The target is a peptidylprolyl isomerase from Pentapetalae, possibly a single domain of it.

Target sequence: MGTPEKIEAAGKKKEDGNALFKAGKYARAAKRYEKAVKYIEYDSSFGEEEKKQAKALKVACNLNDAACKLKLKEYKQAEKLCTKVLELESRNVKALYRRAQAYIQLADLDLAEFDI

Starting antibody Fv (heavy chain H: and light chain L:, each numbered sequentially): VH: EVQLVESGGGLVQPGGSLRLSCAASGFTGELLGTHWVRQAPGKGLEWVAVVFSQNGDTNYADSVKGRFTISADTSKNTAYLQMNSLRAEDTAVYYCSRLVISGYRLRDYWGQGTLVTVSS VL: DIQMTQSPSSLSASVGDRVTITCRASQDIDNNLAWYQQKPGKAPKLLIYSADKLQSGVPSRFSGSRSGTDFTLTISSLQPEDFATYYCQQNDIENLRATFGQGTKVEIK

Co-folded model of the target and the binder:
Amino acid sequence: MGTPEKIEAAGKKKEDGNALFKAGKYARAAKRYEKAVKYIEYDSSFGEEEKKQAKALKVACNLNDAACKLKLKEYKQAEKLCTKVLELESRNVKALYRRAQAYIQLADLDLAEFDI
Amino acid sequence: EVQLVESGGGLVQPGGSLRLSCAASGFTGELLGTHWVRQAPGKGLEWVAVVFSQNGDTNYADSVKGRFTISADTSKNTAYLQMNSLRAEDTAVYYCSRLVISGYRLRDYWGQGTLVTVSS
Amino acid sequence: DIQMTQSPSSLSASVGDRVTITCRASQDIDNNLAWYQQKPGKAPKLLIYSADKLQSGVPSRFSGSRSGTDFTLTISSLQPEDFATYYCQQNDIENLRATFGQGTKVEIK
């Protein structure tokens, strides 16, 4: 599969995820976003415009996957996905806020684990 | 010693200006930003503004948009509220607050409040 | 903006009573709701975060719950030190905003 086809496939999987998210199918939406990222995860051979497109898709898919994880109460995974976005866009507002939401929930889990 | 401290309140004429400070000591986090919250005499709490120092994002209540400016100086661990074009309805105690994760615990920090009186 | 409608505005109760305070959000806010206690002349104090999680150091007679856009603070057995005003607060993290309810003054009968 060539680079333009990989970017197109990632875009279609993102849209599939968006439709599932709107339908409240968060686990299935997350899998679509994760598949979208897989199409474009290796971009060293991409041209500069294609790298920019791939970066934008990775950011959007990982943010939307993090939103799914928050709905599913999978807070460790939500934090991880937001941190991946922040590695690409260190000032990404949605990633900062979704990571903060995850940290609030994880604070209680960390207390429970240490108390044992 | 671990605290938020507001300062800069006082008496001012309508149309005047004041700059409030919110200094943090003994901690550096701001999980959901640094907020200003005010309370007019005998009234409830009103959220005013927020700054998220990590990215510089701000937002304001509609009642203060265009007149108030919030900012942060991370080197001083201090947030500021510049209040311009003050009105009588801005009379209140102004609190700053932060929510922080420290030592694997959620910490809720509020200052003592600083009084702003806008009166002829 | 998200509006928070808190009720009642005040109530009187006796020591030992079960007290219930409600907030309704104008739209879905998930569990992004906190409850604060404020005593005269003091800053607010966080009681409940994320709708139903008890803040460290807060007595277990306080609890929070959610049903859709309706949120409830319950004091299972009112104590004399619970005489205060209570506020709900939503935090719209996506838009960097917050909104307080109007407050509920709890008076000991």

All structures and binding effects described here were computed rather than measured, so however plausible they seem, they remain predictions.

## Step 1: L:N31Y

The first substitution, L:N31Y, was made in CDR-L1, where the asparagine only grazed target Q105. The variant was expected to bind about as well as the starting design, which remained the current lead.

The tyrosine found no consistent partner, so its larger ring apparently had nothing to contribute. Elsewhere, H:Y104 settled against target A107 and L:K53 against target I104, while L:D30 lost its salt bridge to target K71.

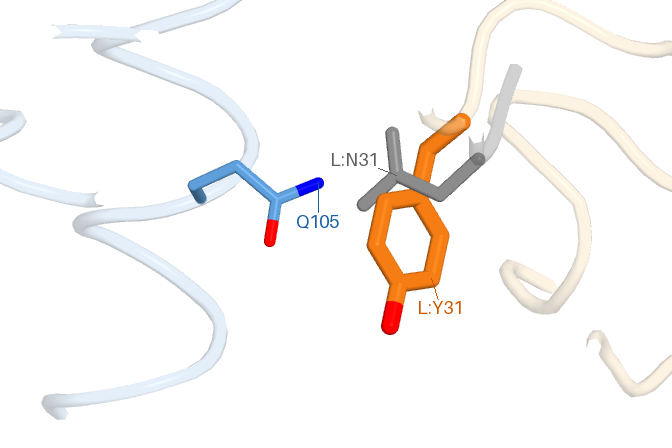
L:N31Y near target Q105, with the old side chain in gray, the new one in orange and target residues in blue. In every panel, a dashed line is a polar contact in that particular model; some don't hold up in repeat predictions, and the text doesn't count them.

## Step 2: L:E94D

In CDR-L3, L:E94 formed a salt bridge with target R98. L:E94D kept the negative charge and shortened the side chain by one methylene. This substitution was predicted to stabilize the complex, and the variant became the current lead.

The aspartate retained the bridge to R98, and it also lay against target K94 and paired with its charge. The shorter side chain may have placed the carboxylate better between these two basic residues. L:N32 also gained contact with target Y97. The three peripheral changes of step 1 recurred, but they had brought no benefit there and are unlikely to explain the gain alone.

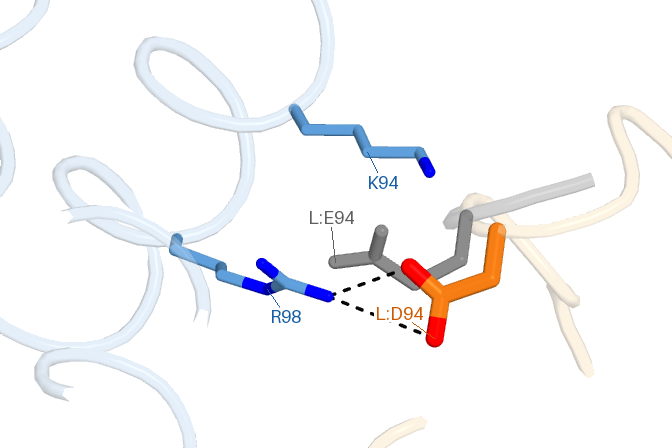
L:E94D with target K94 and R98, the old binder overlaid on the new pose.

## Step 3: H:S53L

H:S53L put a hydrophobic side chain in place of a CDR-H2 serine that had no regular contact with the target. Predicted binding was essentially unchanged, and the serine was kept.

The leucine did not engage the target either. L:N91 gained packing and a hydrogen bond with target Y97, while H:L32 lost touch with target L96. Added hydrophobic surface generally helps only when it can be buried, and this position seemed to offer no such opportunity.

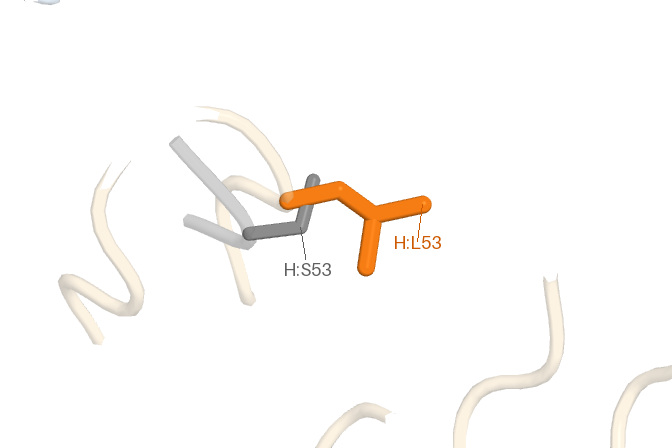
H:S53L, with no target residue close enough to be drawn.

## Step 4: H:I101F

In the current lead, H:I101 of CDR-H3 rested against target A100. H:I101F exchanged its branched side chain for an aromatic ring. The resulting design was expected to be a stronger binder and took over as the current lead, now carrying L:E94D + H:I101F.

The phenylalanine spanned target A100, Y103 and I104. Alanine's small side chain leaves room on a helix surface, and the ring probably filled that room while reaching the larger hydrophobic neighbors. Around it, H:E30 gained packing with target L96 and H:L99 with target Y97. The H:E30 salt bridge to target R99, the H:Q54 contact with target R91 and an L:N32 hydrogen bond to Y97 were lost. On balance, the model appeared to favor nonpolar coverage of this patch.

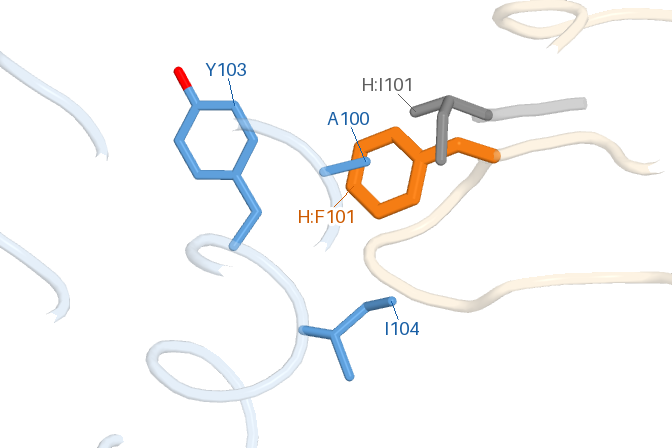
H:I101F with target A100, Y103 and I104.

## Step 5: H:Y104F

H:Y104F removed the hydroxyl from a CDR-H3 tyrosine that lay against target Y103 and A107. It was predicted neither to stabilize nor to destabilize the complex appreciably, so the current lead stood.

Phenylalanine made the same two contacts, suggesting that the hydroxyl added little to this interaction.

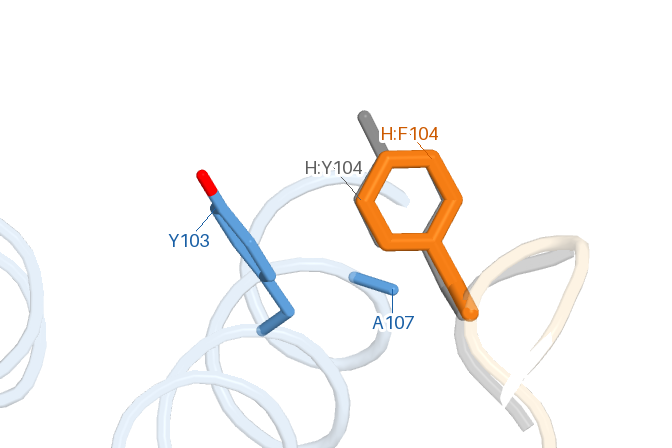
H:Y104F with target Y103 and A107.

## Step 6: H:D57Q

H:D57 in CDR-H2 made only glancing contact with target V93. H:D57Q removed its charge and lengthened the side chain. Expected binding stayed about level, and the substitution was not carried forward.

The glutamine remained just as marginal to V93. A valine side chain offers neither a charge nor a hydrogen-bonding group, which may be why exchanging one polar neighbor for another mattered so little.

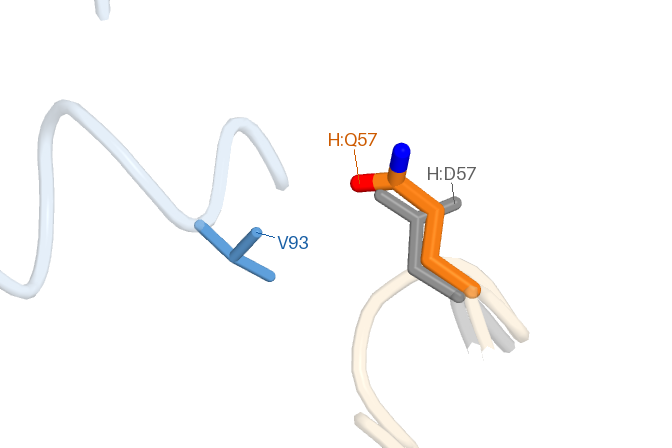
H:D57Q beside target V93.

## Step 7: L:D94N

In the current lead's model, L:D94 had a backbone hydrogen bond with target K94 and a salt bridge with target R98. L:D94N replaced the acid with an amide of nearly the same shape. The variant was expected to be a comparable binder, and the aspartate stayed.

Asparagine preserved the backbone bond and hydrogen-bonded to R98. This refines the reading of step 2: charged glutamate did less well than aspartate, whereas neutral asparagine matched it. Side-chain length and hydrogen-bond geometry therefore seemed more important here than formal charge.

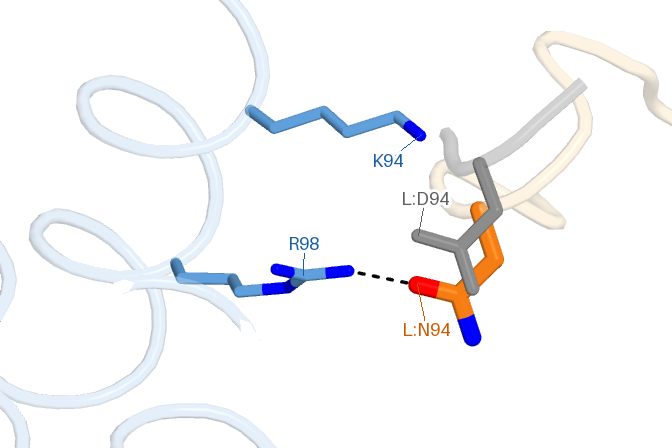
L:D94N with target K94 and R98.

## Step 8: L:S50T

L:S50T added a methyl group to a CDR-L2 serine at the fringe of target I104 and Q105. No real change in binding was predicted, and the current lead was retained.

Threonine likewise only brushed those residues. The extra methyl was presumably too small, or pointed the wrong way, to establish useful packing.

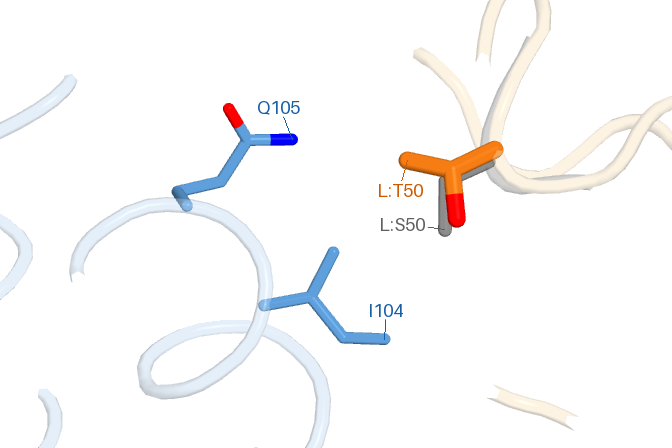
L:S50T near target I104 and Q105.

## Step 9: L:N91F

L:N91 in CDR-L3 sat against the ring of target Y97. L:N91F replaced its polar amide with a phenyl ring. This was predicted to stabilize the complex, giving a new current lead with L:E94D + H:I101F + L:N91F.

The phenylalanine had the same partner, and H:F52 now also packed against Y97. The likely benefit was a better environment for that tyrosine, with aromatic side chains from both antibody chains around it. Burying a phenyl ring also avoids the cost of stripping water from an amide.

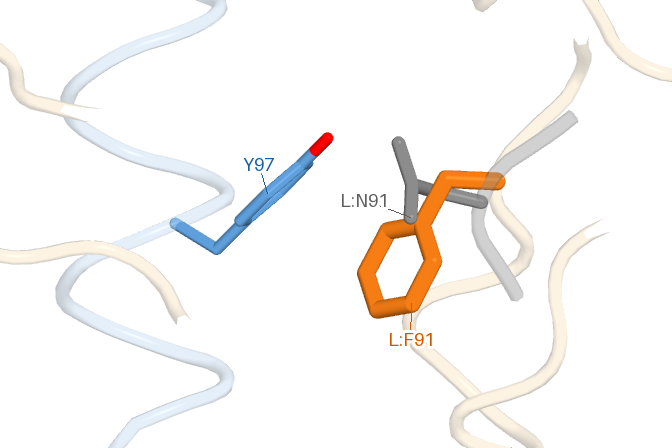
L:N91F with target Y97.

## Step 10: H:D57S

H:D57S tested a small, neutral residue in place of the aspartate that skimmed target V93. The expected affinity was much the same, and the current lead did not change.

Serine stayed at the edge of V93. Together with step 6, this suggested that neither the charge nor the length of this side chain mattered much.

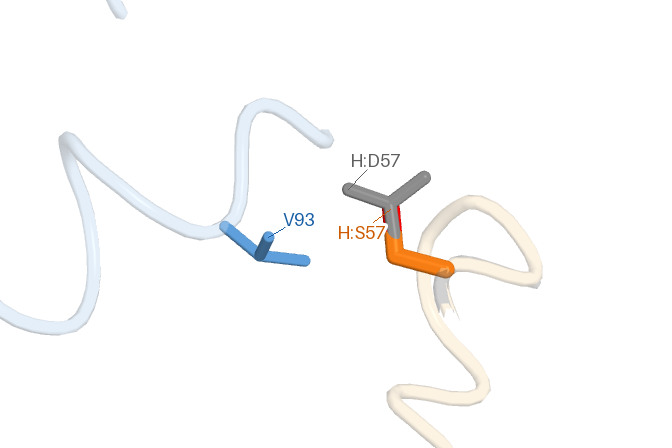
H:D57S beside target V93.

## Step 11: H:F52I

H:F52 in CDR-H2 contacted both target V93 and Y97. H:F52I kept the position hydrophobic but made it smaller and branched. The variant was expected to be a much weaker binder and was set aside.

Isoleucine still touched V93 but no longer reached Y97. The losses spread: H:Q54 and H:N55 came away from V93, and H:E30 from target L96. A salt bridge gained between L:D94 and target K94 did not compensate. The ring probably both enclosed Y97 and helped seat the neighboring heavy-chain loops. As in step 4, phenylalanine outperformed isoleucine, so hydrophobicity without the right reach and shape appeared insufficient.

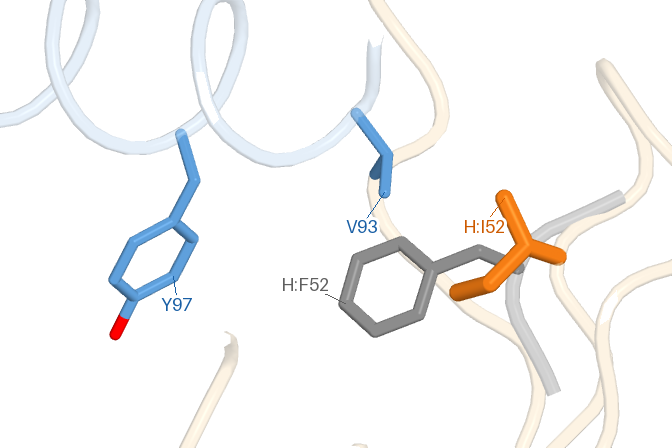
H:F52I with target V93 and Y97.

## Step 12: H:Y104F

H:Y104F was tried again, this time in the current lead containing L:F91, where the tyrosine still lay against target Y103 and A107. Predicted stability hardly moved, and tyrosine was kept.

Both contacts survived, so the hydroxyl looked dispensable in this background too.

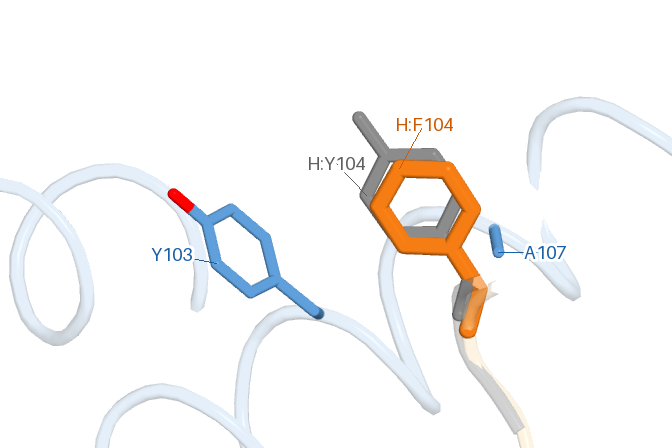
H:Y104F with target Y103 and A107.

## Step 13: H:D57N

H:D57N neutralized the aspartate bordering target V93 while preserving its size. The design was expected to bind on a par with the current lead and did not replace it.

Asparagine also made only slight contact with V93, consistent with a tolerant rim position. The salt bridge between L:D94 and target K94 appeared again without an overall gain, suggesting that it was an intermittent and minor contribution.

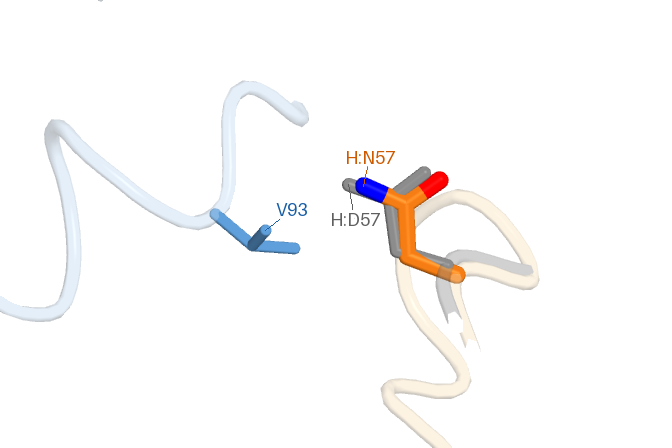
H:D57N beside target V93.

## Step 14: H:Y104I

H:Y104I removed the aromatic ring that rested on target Y103 and A107. The predicted effect on the complex was negligible, and the current lead was left as it was.

Isoleucine kept the A107 contact but lost Y103. Unlike at H:F52, a ring was apparently not needed here. H:F101 already covered Y103 in the current lead, which may have made a second contact redundant.

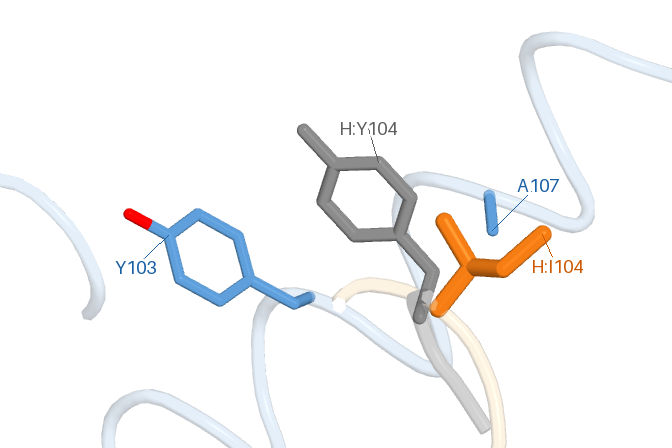
H:Y104I with target Y103 and A107.

## Step 15: L:K53T

L:K53 in CDR-L2 lay along target I104 and D108 and formed a salt bridge with the latter. L:K53T introduced a short, uncharged side chain. The variant was expected to be neither a stronger nor a weaker binder, and lysine was retained.

Threonine gave up the packing but hydrogen-bonded to D108. Elsewhere, H:S53 gained a backbone hydrogen bond with target R91, and H:L99 lost contact with target Y97. As in step 7, a neutral hydrogen bond seemed able to stand in for a salt bridge, although the other shifts make that less certain.

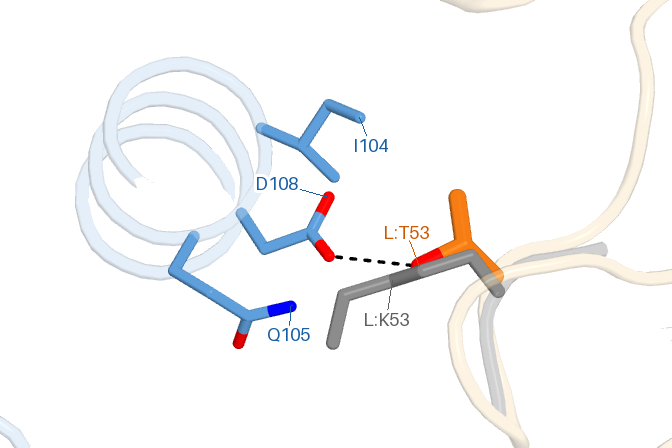
L:K53T with target I104, Q105 and D108.

## The resulting design

The best design carried L:E94D + H:I101F + L:N91F. It was expected to be a much stronger binder than the starting antibody, and its interface was modelled with confidence.

Final sequence: VH: EVQLVESGGGLVQPGGSLRLSCAASGFTGELLGTHWVRQAPGKGLEWVAVVFSQNGDTNYADSVKGRFTISADTSKNTAYLQMNSLRAEDTAVYYCSRLVFSGYRLRDYWGQGTLVTVSS VL: DIQMTQSPSSLSASVGDRVTITCRASQDIDNNLAWYQQKPGKAPKLLIYSADKLQSGVPSRFSGSRSGTDFTLTISSLQPEDFATYYCQQFDIDNLRATFGQGTKVEIK

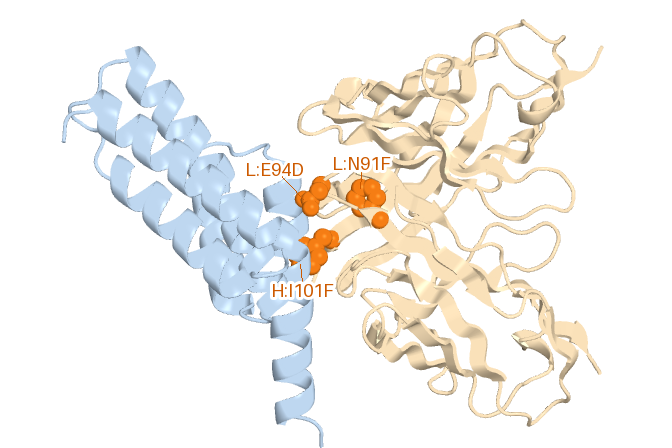
The whole final complex, with the target in pale blue, the binder in pale orange and side chains that differ from the start as orange spheres.

## What the target favors

The predictions favor nonpolar coverage of the target's helical surface from V93 to I104. Target Y97 was a focal point, surrounded by H:L32, H:F52, H:L99, L:F91 and L:I93. Phenylalanine was preferred at H:52 and L:91, and also at H:101, where it spanned target A100, Y103 and I104. H:L106 and L:Y49 added further packing on I104.

At the charged borders, the predictions favor well-placed polar groups: a short aspartate or asparagine at L:94 for target R98, and lysine or threonine at L:53 for target D108. The final model also paired L:D28 with target K71 and L:N32 with target Q101, though neither position was varied. H:104 accepted aromatic or aliphatic residues, and H:57 accepted every polar residue tried.

Above all, the predictions argue against giving up the ring at H:52. They also disfavor the longer glutamate at L:94, and show no reward for the bulk added at L:31, L:50 or H:53, where the side chains had little or no hold on the target.